Nanobody substitutions against a UPF0223 family protein

The binder covers a mostly helical face of its target, a UPF0223 family protein from Bacillaceae, along with the loops beside that face. The surface mixes hydrophobic, polar and charged side chains.

Target sequence: MSDQVYFPISQNWSTEEVIDVVQFFEVVHQAYMKGASREEIMSAYRAFQQVVPSKSEEKQHFKEYEKQSGEIPFYVVRNAKQAKAGAIIRMN

Starting nanobody: EVQLQASGGGLVQAGGSLRLSCAASRSISNIILSGWYRQAPGKQRELVASILGNGVTLYPDSVKGRFAISRDNAENTVYLQMNSLKPEDTAVYYCNTYTRGNRHFWGQGTQVTVSS

The two are predicted to dock like this:
């Protein structure tokens, strides 16, 4: 059995789709740095979901991102969903 | 104005290696991603590697374990190390950088030819 590195970016994605996926992970990173608004996170997550509608693929992308970065996208999205409008999500 | 210069292509035998360079004429602020794409004759341009502003790297399955992207901020250069090259990797390789404000910078292509 080979060790596989899961690739959250598909070769079949357009340039705009790649950007949407990457911008979500950029917003996750901002939540771990100086914080990101609930609205920024949810907007980026919705754009990510349009490119990656499968929950199993989403989990694979989240896992690989966490492996490389130490940041956990699931918690960022969960905290944003539970927050009031205008809240700043800071994962610190 | 920032210019991207891709270089390092050439002719190599199957199983060989090449390292591509994508040098920016000056530092680029607010990088969201840098990437390498390739296009073979009669095919659509396809992504082969990306590196995010925070250093996370992304690859499609087709280059699994063979290609590695890296960034040297002091040199304003993004590299693509290509190992175990196959004839199917023959293509023109293009680099890009995408920044906040929806700014795209593309380099001219560099030809990679892998002989059997």
């Amino acid at each position: 059995m080979s060790d596989q590195v899961y690739f959250p970016i598909s070769q079949n994605w357009s340039t705009e789709e790649v950007i949407d996926v990457v911008q979500f992970f950029e917003v996750v990173h901002q939540a771990y740095m100086k914080g990101a608004s609930r609205e920024e996170i949810m907007s980026a997550y919705r754009a990510f979901q349009q490119v990656v509608p499968s929950k199993s693929e989403e989990k694979q992308h989240f896992k690989e991102y966490e492996k490389q970065s130490g940041e956990i996208p699931f918690y960022v999205v969960r905290n944003a969903k539970q927050a009031k409008a205008g809240a700043i999500i800071r994962m610190n | 104005e920032v210019q991207l210069q891709a270089s390092g292509g050439g002719l190599v035998q199957a199983g060989g290696s090449l390292r591509l360079s994508c040098a920016a004429s000056r530092s680029i602020s607010n990088i969201i991603l840098s990437g390498w794409y390739r296009q073979a004759p009669g095919k659509q341009r396809e992504l082969v590697a990306s590196i995010l502003g925070n250093g996370v790297t992304l690859y499609p399955d087709s280059v699994k374990g063979r290609f590695a992207i890296s960034r040297d901020n002091a040199e304003n250069t993004v590299y693509l190390q290509m190992n175990s090259l196959k004839p199917e990797d023959t293509a023109v390789y293009y680099c890009n950088t995408y920044t906040r404000g929806n700014r795209h910078f593309w380099g001219q292509g560099t030809q990679v030819t892998v002989s059997s």

Numbering runs sequentially along each chain and follows no antibody scheme. Every structure and every effect on binding here is a computational call, not a measurement. Each variant alters the running best, initially the starting nanobody, and is compared with it.

1. The binder's CDR2 residue L52 rests on target V22, while its Y59 grazes target F7 and I9. L to W at position 52 with Y to A at position 59: keep or toss? Toss; predicted binding worsens. No reliable pose emerges. Tryptophan may crowd the helix, or alanine may leave CDR2 undersupported.

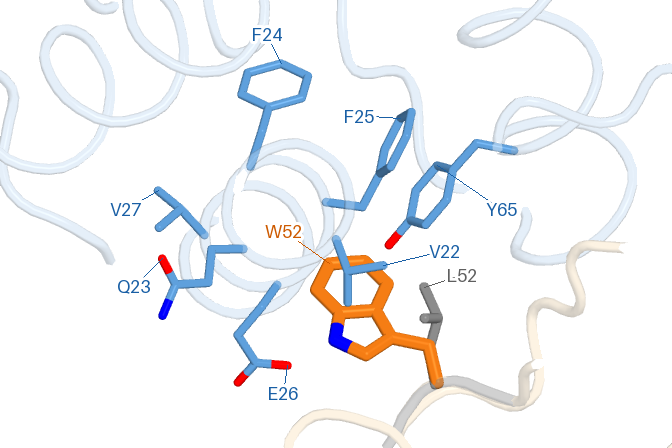
L to W at position 52, overlaid on the earlier pose near target V22, F25 and E26, with the old side chain gray, the new one orange and the target's residues blue. Throughout, dashed lines are the polar contacts of just the one model drawn; only those that persist from model to model count as bonds in the text.

2. In CDR1, binder I32 lies against target Q23. What happens to binding if we go with I to A at position 32? Nothing really; the prediction is roughly unchanged, and the running best stays. Alanine touches target E26 instead, suggesting that isoleucine's bulk adds little at this stage.

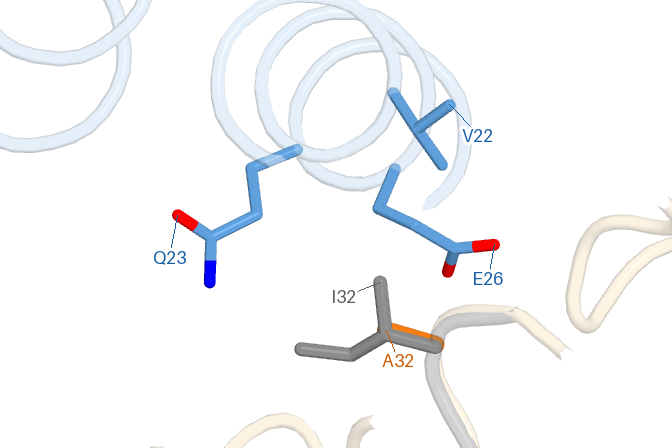
I to A at position 32, with target V22, Q23 and E26.

3. Binder N54 meets target H29 and hydrogen-bonds to target Y65, and binder Y59 skims the target's F7 and I9. With N to D at position 54 and Y to E at position 59, is binding tightened or loosened? Loosened, the model predicts, so both are dropped. The docking becomes uncertain. Added negative charge may suit a face bearing acidic E26 and E71 poorly, though either substitution could be responsible.

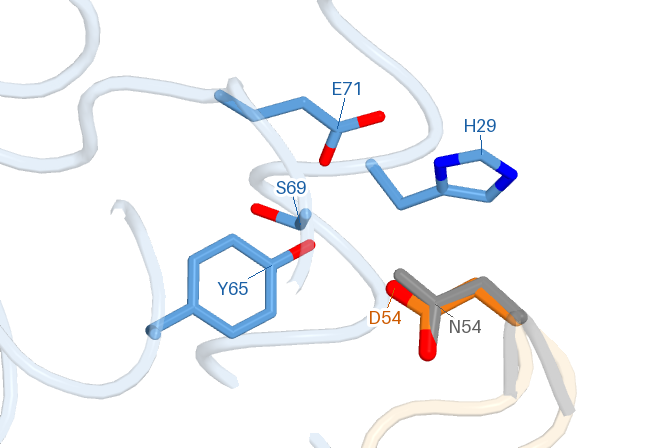
N to D at position 54, overlaid on the earlier pose near target H29, Y65 and E71.

4. In CDR2, binder G55 brushes target Q68 and binder L58 sits on target I9. After G to A at position 55 and L to F at position 58, does the binder hold on more or less avidly? Less avidly, by prediction, and neither is kept. The model settles on no pose. Both substitutions add bulk, perhaps where room is short.

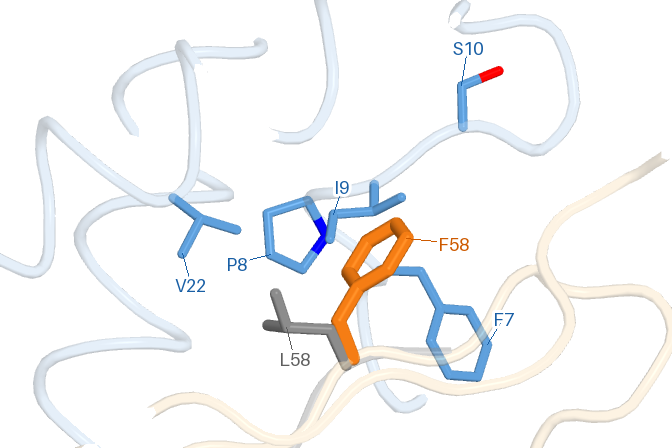
L to F at position 58, overlaid on the earlier pose near target F7, I9 and V22.

5. Binder L58 contacts target I9, and R100 in the binder's CDR3 forms a salt bridge with target E26. L to Y at position 58 with R to L at position 100: keep or toss? Toss; computed binding worsens. The placement is unreliable. Leucine cannot pair with a carboxylate and the new ring may fit badly, but the effects cannot be separated.

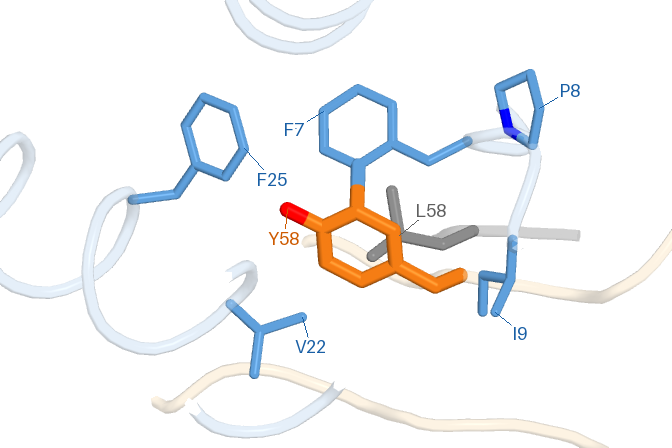
L to Y at position 58, with target F7, I9 and F25.

6. Binder L33, in CDR1, leans on target V22, while binder Y59 lightly touches target F7 and I9. What happens if we go with L to R at position 33 and Y to F at position 59? Predicted binding gets weaker, so the pair is discarded. There is no dependable pose to inspect. A long, charged arginine may sit poorly against valine, though losing the tyrosine hydroxyl could also matter.

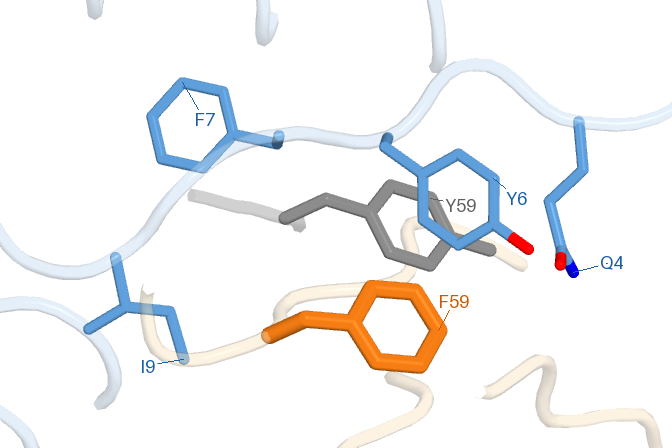
Y to F at position 59, with target Y6, F7 and I9.

7. Binder I32 still rests against target Q23. With I to K at position 32, is binding tightened or loosened? Seemingly neither in the model, and isoleucine stays. Lysine lies against target E26 without forming a salt bridge, which may be why its charge brings no gain.

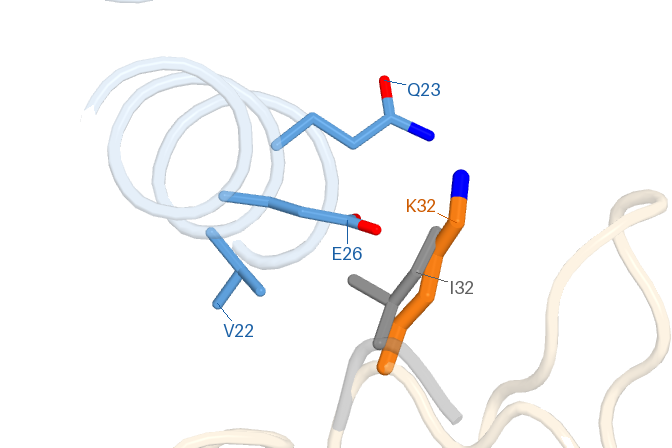
I to K at position 32, with target V22, Q23 and E26.

8. Binder G53, in CDR2, makes no lasting contact with the target. After G to S at position 53, does the binder hold on more or less avidly? More avidly, by prediction, and this becomes the running best. Serine hydrogen-bonds to target E26. Its small hydroxyl probably gives the carboxylate another partner at little cost in space.

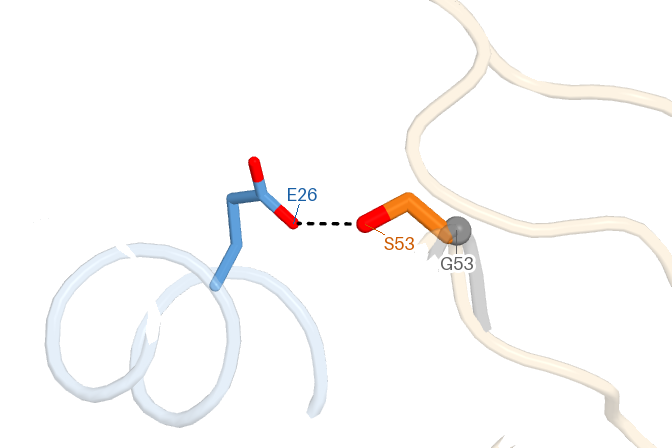
G to S at position 53, with target E26.

9. In the new running best, binder L33 touches target I19 and V22. L to Q at position 33: keep or toss? Keep; predicted binding improves greatly. Glutamine retains the V22 contact, while binder I32 gains contact with target V22 and E26, and binder L52 with target F25. The benefit may therefore come from letting neighbouring side chains settle against the helix.

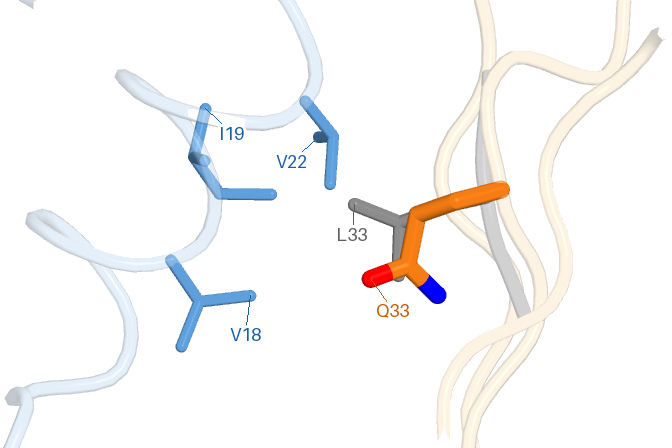
L to Q at position 33, with target V18, I19 and V22.

10. Binder V56, in CDR2, nestles against target Y65, Q68 and S69. What happens if we go with V to Q at position 56? Predicted binding gets much weaker, so valine stays. The model cannot place the binder with confidence. A longer, polar side chain probably fits poorly where compact valine sits.

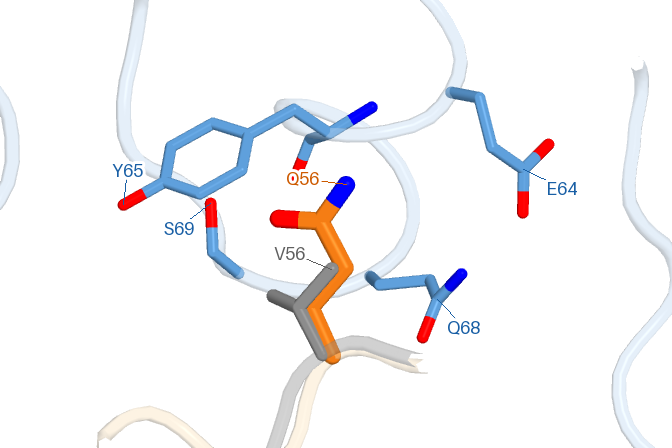
V to Q at position 56, overlaid on the earlier pose near target Y65, Q68 and S69.

11. Binder S29, in CDR1, has no persistent target contact. With S to P at position 29, is binding tightened or loosened? Seemingly neither, as computed, and the running best stands. Proline also stays clear of the target. Binder E46 loses touch with target Q11, and binder L52 with target F25, at no evident cost.

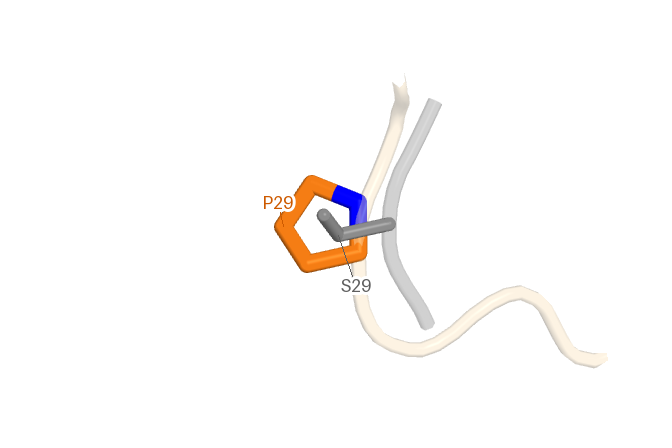
S to P at position 29, with no target residue near enough to draw.

12. Binder I32 now rests on target V22 and E26. After I to R at position 32, does the binder hold on more or less avidly? Far less avidly, the model says, so arginine is rejected. It forms a salt bridge with E26 but gives up V22. Alanine and lysine were tolerated before the V22 contact existed, so that packing may now be worth more than another charge pair.

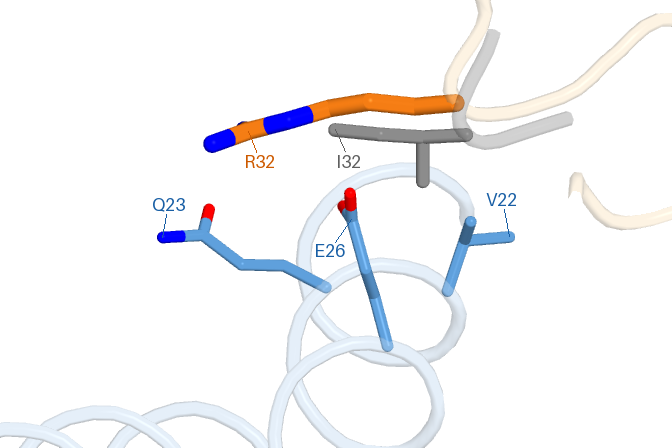
I to R at position 32, with target V22, Q23 and E26.

13. Binder G55 only just reaches target Q68. G to I at position 55: keep or toss? Toss; predicted binding worsens sharply. No trustworthy pose remains. This part of CDR2 may need glycine's small size or backbone freedom, which would also fit the alanine result in variant 4.

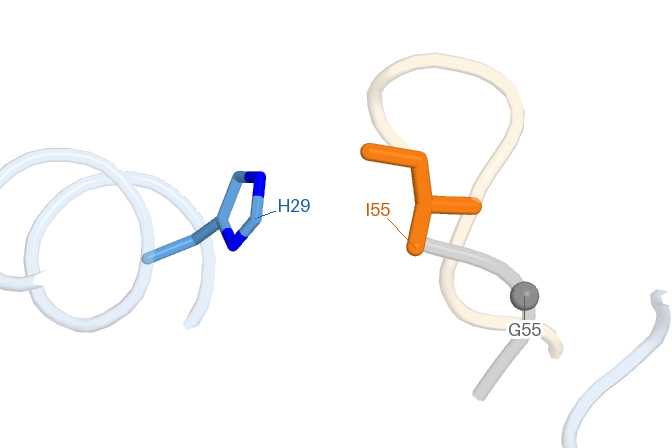
G to I at position 55, with target H29.

14. Binder V56 sits against target Y65, Q68 and S69, and H104 in the binder's CDR3 touches target I19. What happens if we go with V to N at position 56 and H to F at position 104? Predicted binding gets much weaker, and both are dropped. The pose is unresolved. Variant 10 makes the loss of valine a plausible cause, but phenylalanine may contribute.

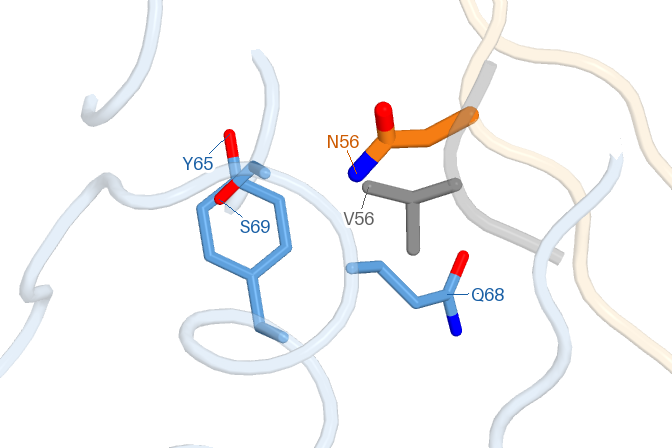
V to N at position 56, with target Y65, Q68 and S69.

15. Binder Y59 now lies on target Y6, and binder R100 pairs with target E26. With Y to W at position 59 and R to L at position 100, is binding tightened or loosened? Loosened, in the prediction, so neither is carried forward. Tryptophan keeps the Y6 contact and its backbone hydrogen-bonds to the backbone of target F7 and I9, but leucine makes no stable contact. The lost salt bridge may outweigh those gains, though neither substitution is tested alone.

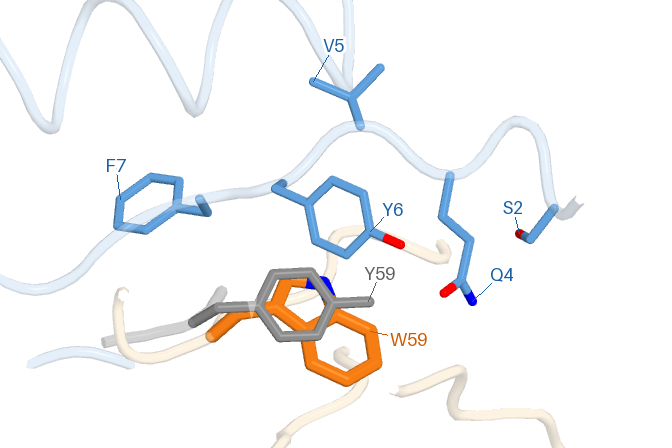
Y to W at position 59, with target V5, Y6 and F7.

16. Binder Y98, in CDR3, covers target I19 and Q23 and hydrogen-bonds to Q23. After Y to E at position 98, does the binder hold on more or less avidly? Far less avidly, as modelled, so tyrosine stays. Glutamate keeps a hydrogen bond to Q23 but loses the packing, and binder I32 slips off target V22. The ring's cover of hydrophobic I19 probably matters more than the bond.

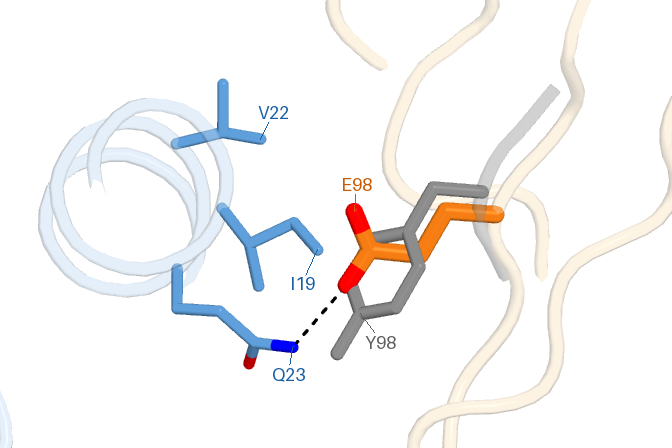
Y to E at position 98, with target I19, V22 and Q23.

17. Binder V56 remains against target Y65, Q68 and S69. V to I at position 56: keep or toss? Toss; computed binding worsens greatly. Isoleucine touches the same residues, but neighbouring binder T57 loses a hydrogen bond to Q68. Together with the glutamine and asparagine variants, this suggests a site that demands valine's size and shape, beyond mere hydrophobicity.

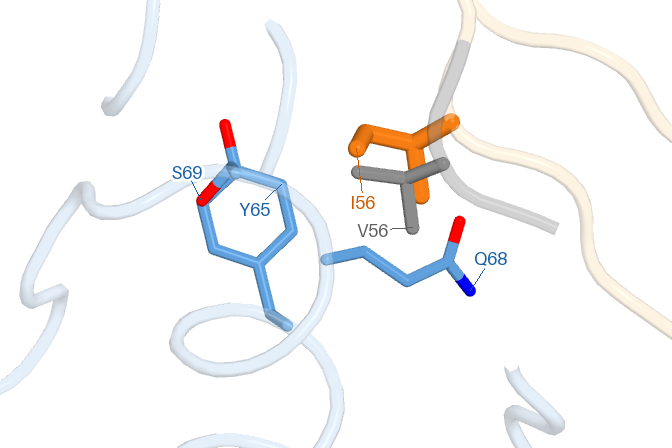
V to I at position 56, with target Y65, Q68 and S69.

18. Binder S29 has no regular target contact, and binder H104 rests on target I19. What happens if we go with S to P at position 29 and H to N at position 104? Predicted binding improves, and both are kept. Proline stays off the target, while asparagine only grazes target T15 and I19. Proline alone changed little in variant 11, so asparagine or the combination is the likely source. The contacts do not explain the gain.

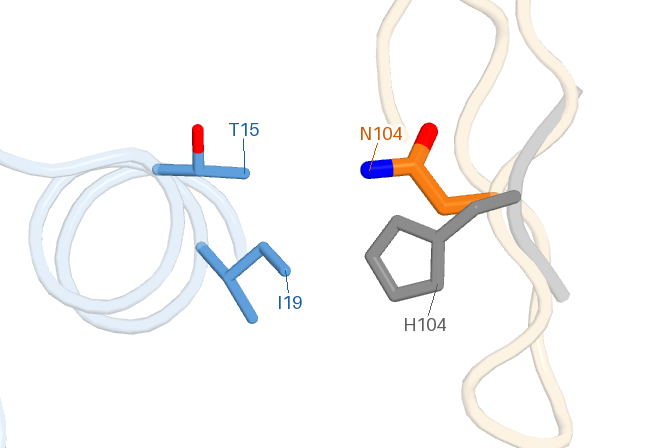
H to N at position 104, with target T15 and I19.

Variant 18 is the best design overall. It carries S to P at position 29, L to Q at position 33, G to S at position 53 and H to N at position 104. It is predicted to bind far better than the starting nanobody, with a confidently modelled interface.

Final nanobody: EVQLQASGGGLVQAGGSLRLSCAASRSIPNIIQSGWYRQAPGKQRELVASILSNGVTLYPDSVKGRFAISRDNAENTVYLQMNSLKPEDTAVYYCNTYTRGNRNFWGQGTQVTVSS

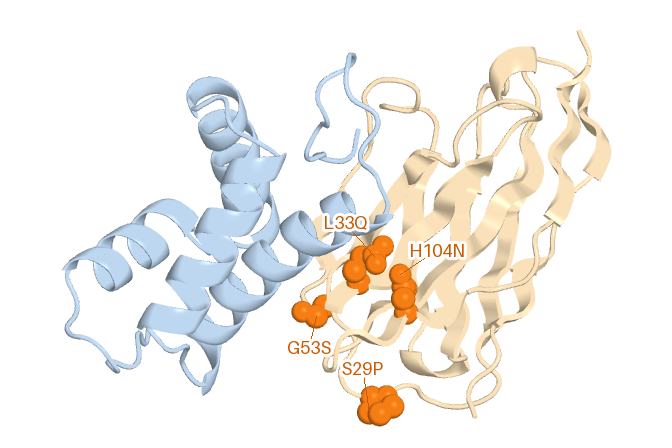
The whole final complex, with the target pale blue, the binder pale orange and side chains that differ from the start as orange spheres.

Against this target, the predictions favor close packing on its I19, V22 and F25, supplied by binder Y98, I32, L52 and the neutral, polar Q33. They favor hydrogen-bonding and charged partners for target E26, here a small hydroxyl at binder position 53 and arginine at 100. Near target Y65 and Q68, they favor glycine at binder position 55 and valine at 56, flanked by hydrogen bonds from binder N54 and T57. They disfavor larger side chains at 55 or 56, replacing the ring at 98 with an acid, and trading the packing at 32 for another salt bridge.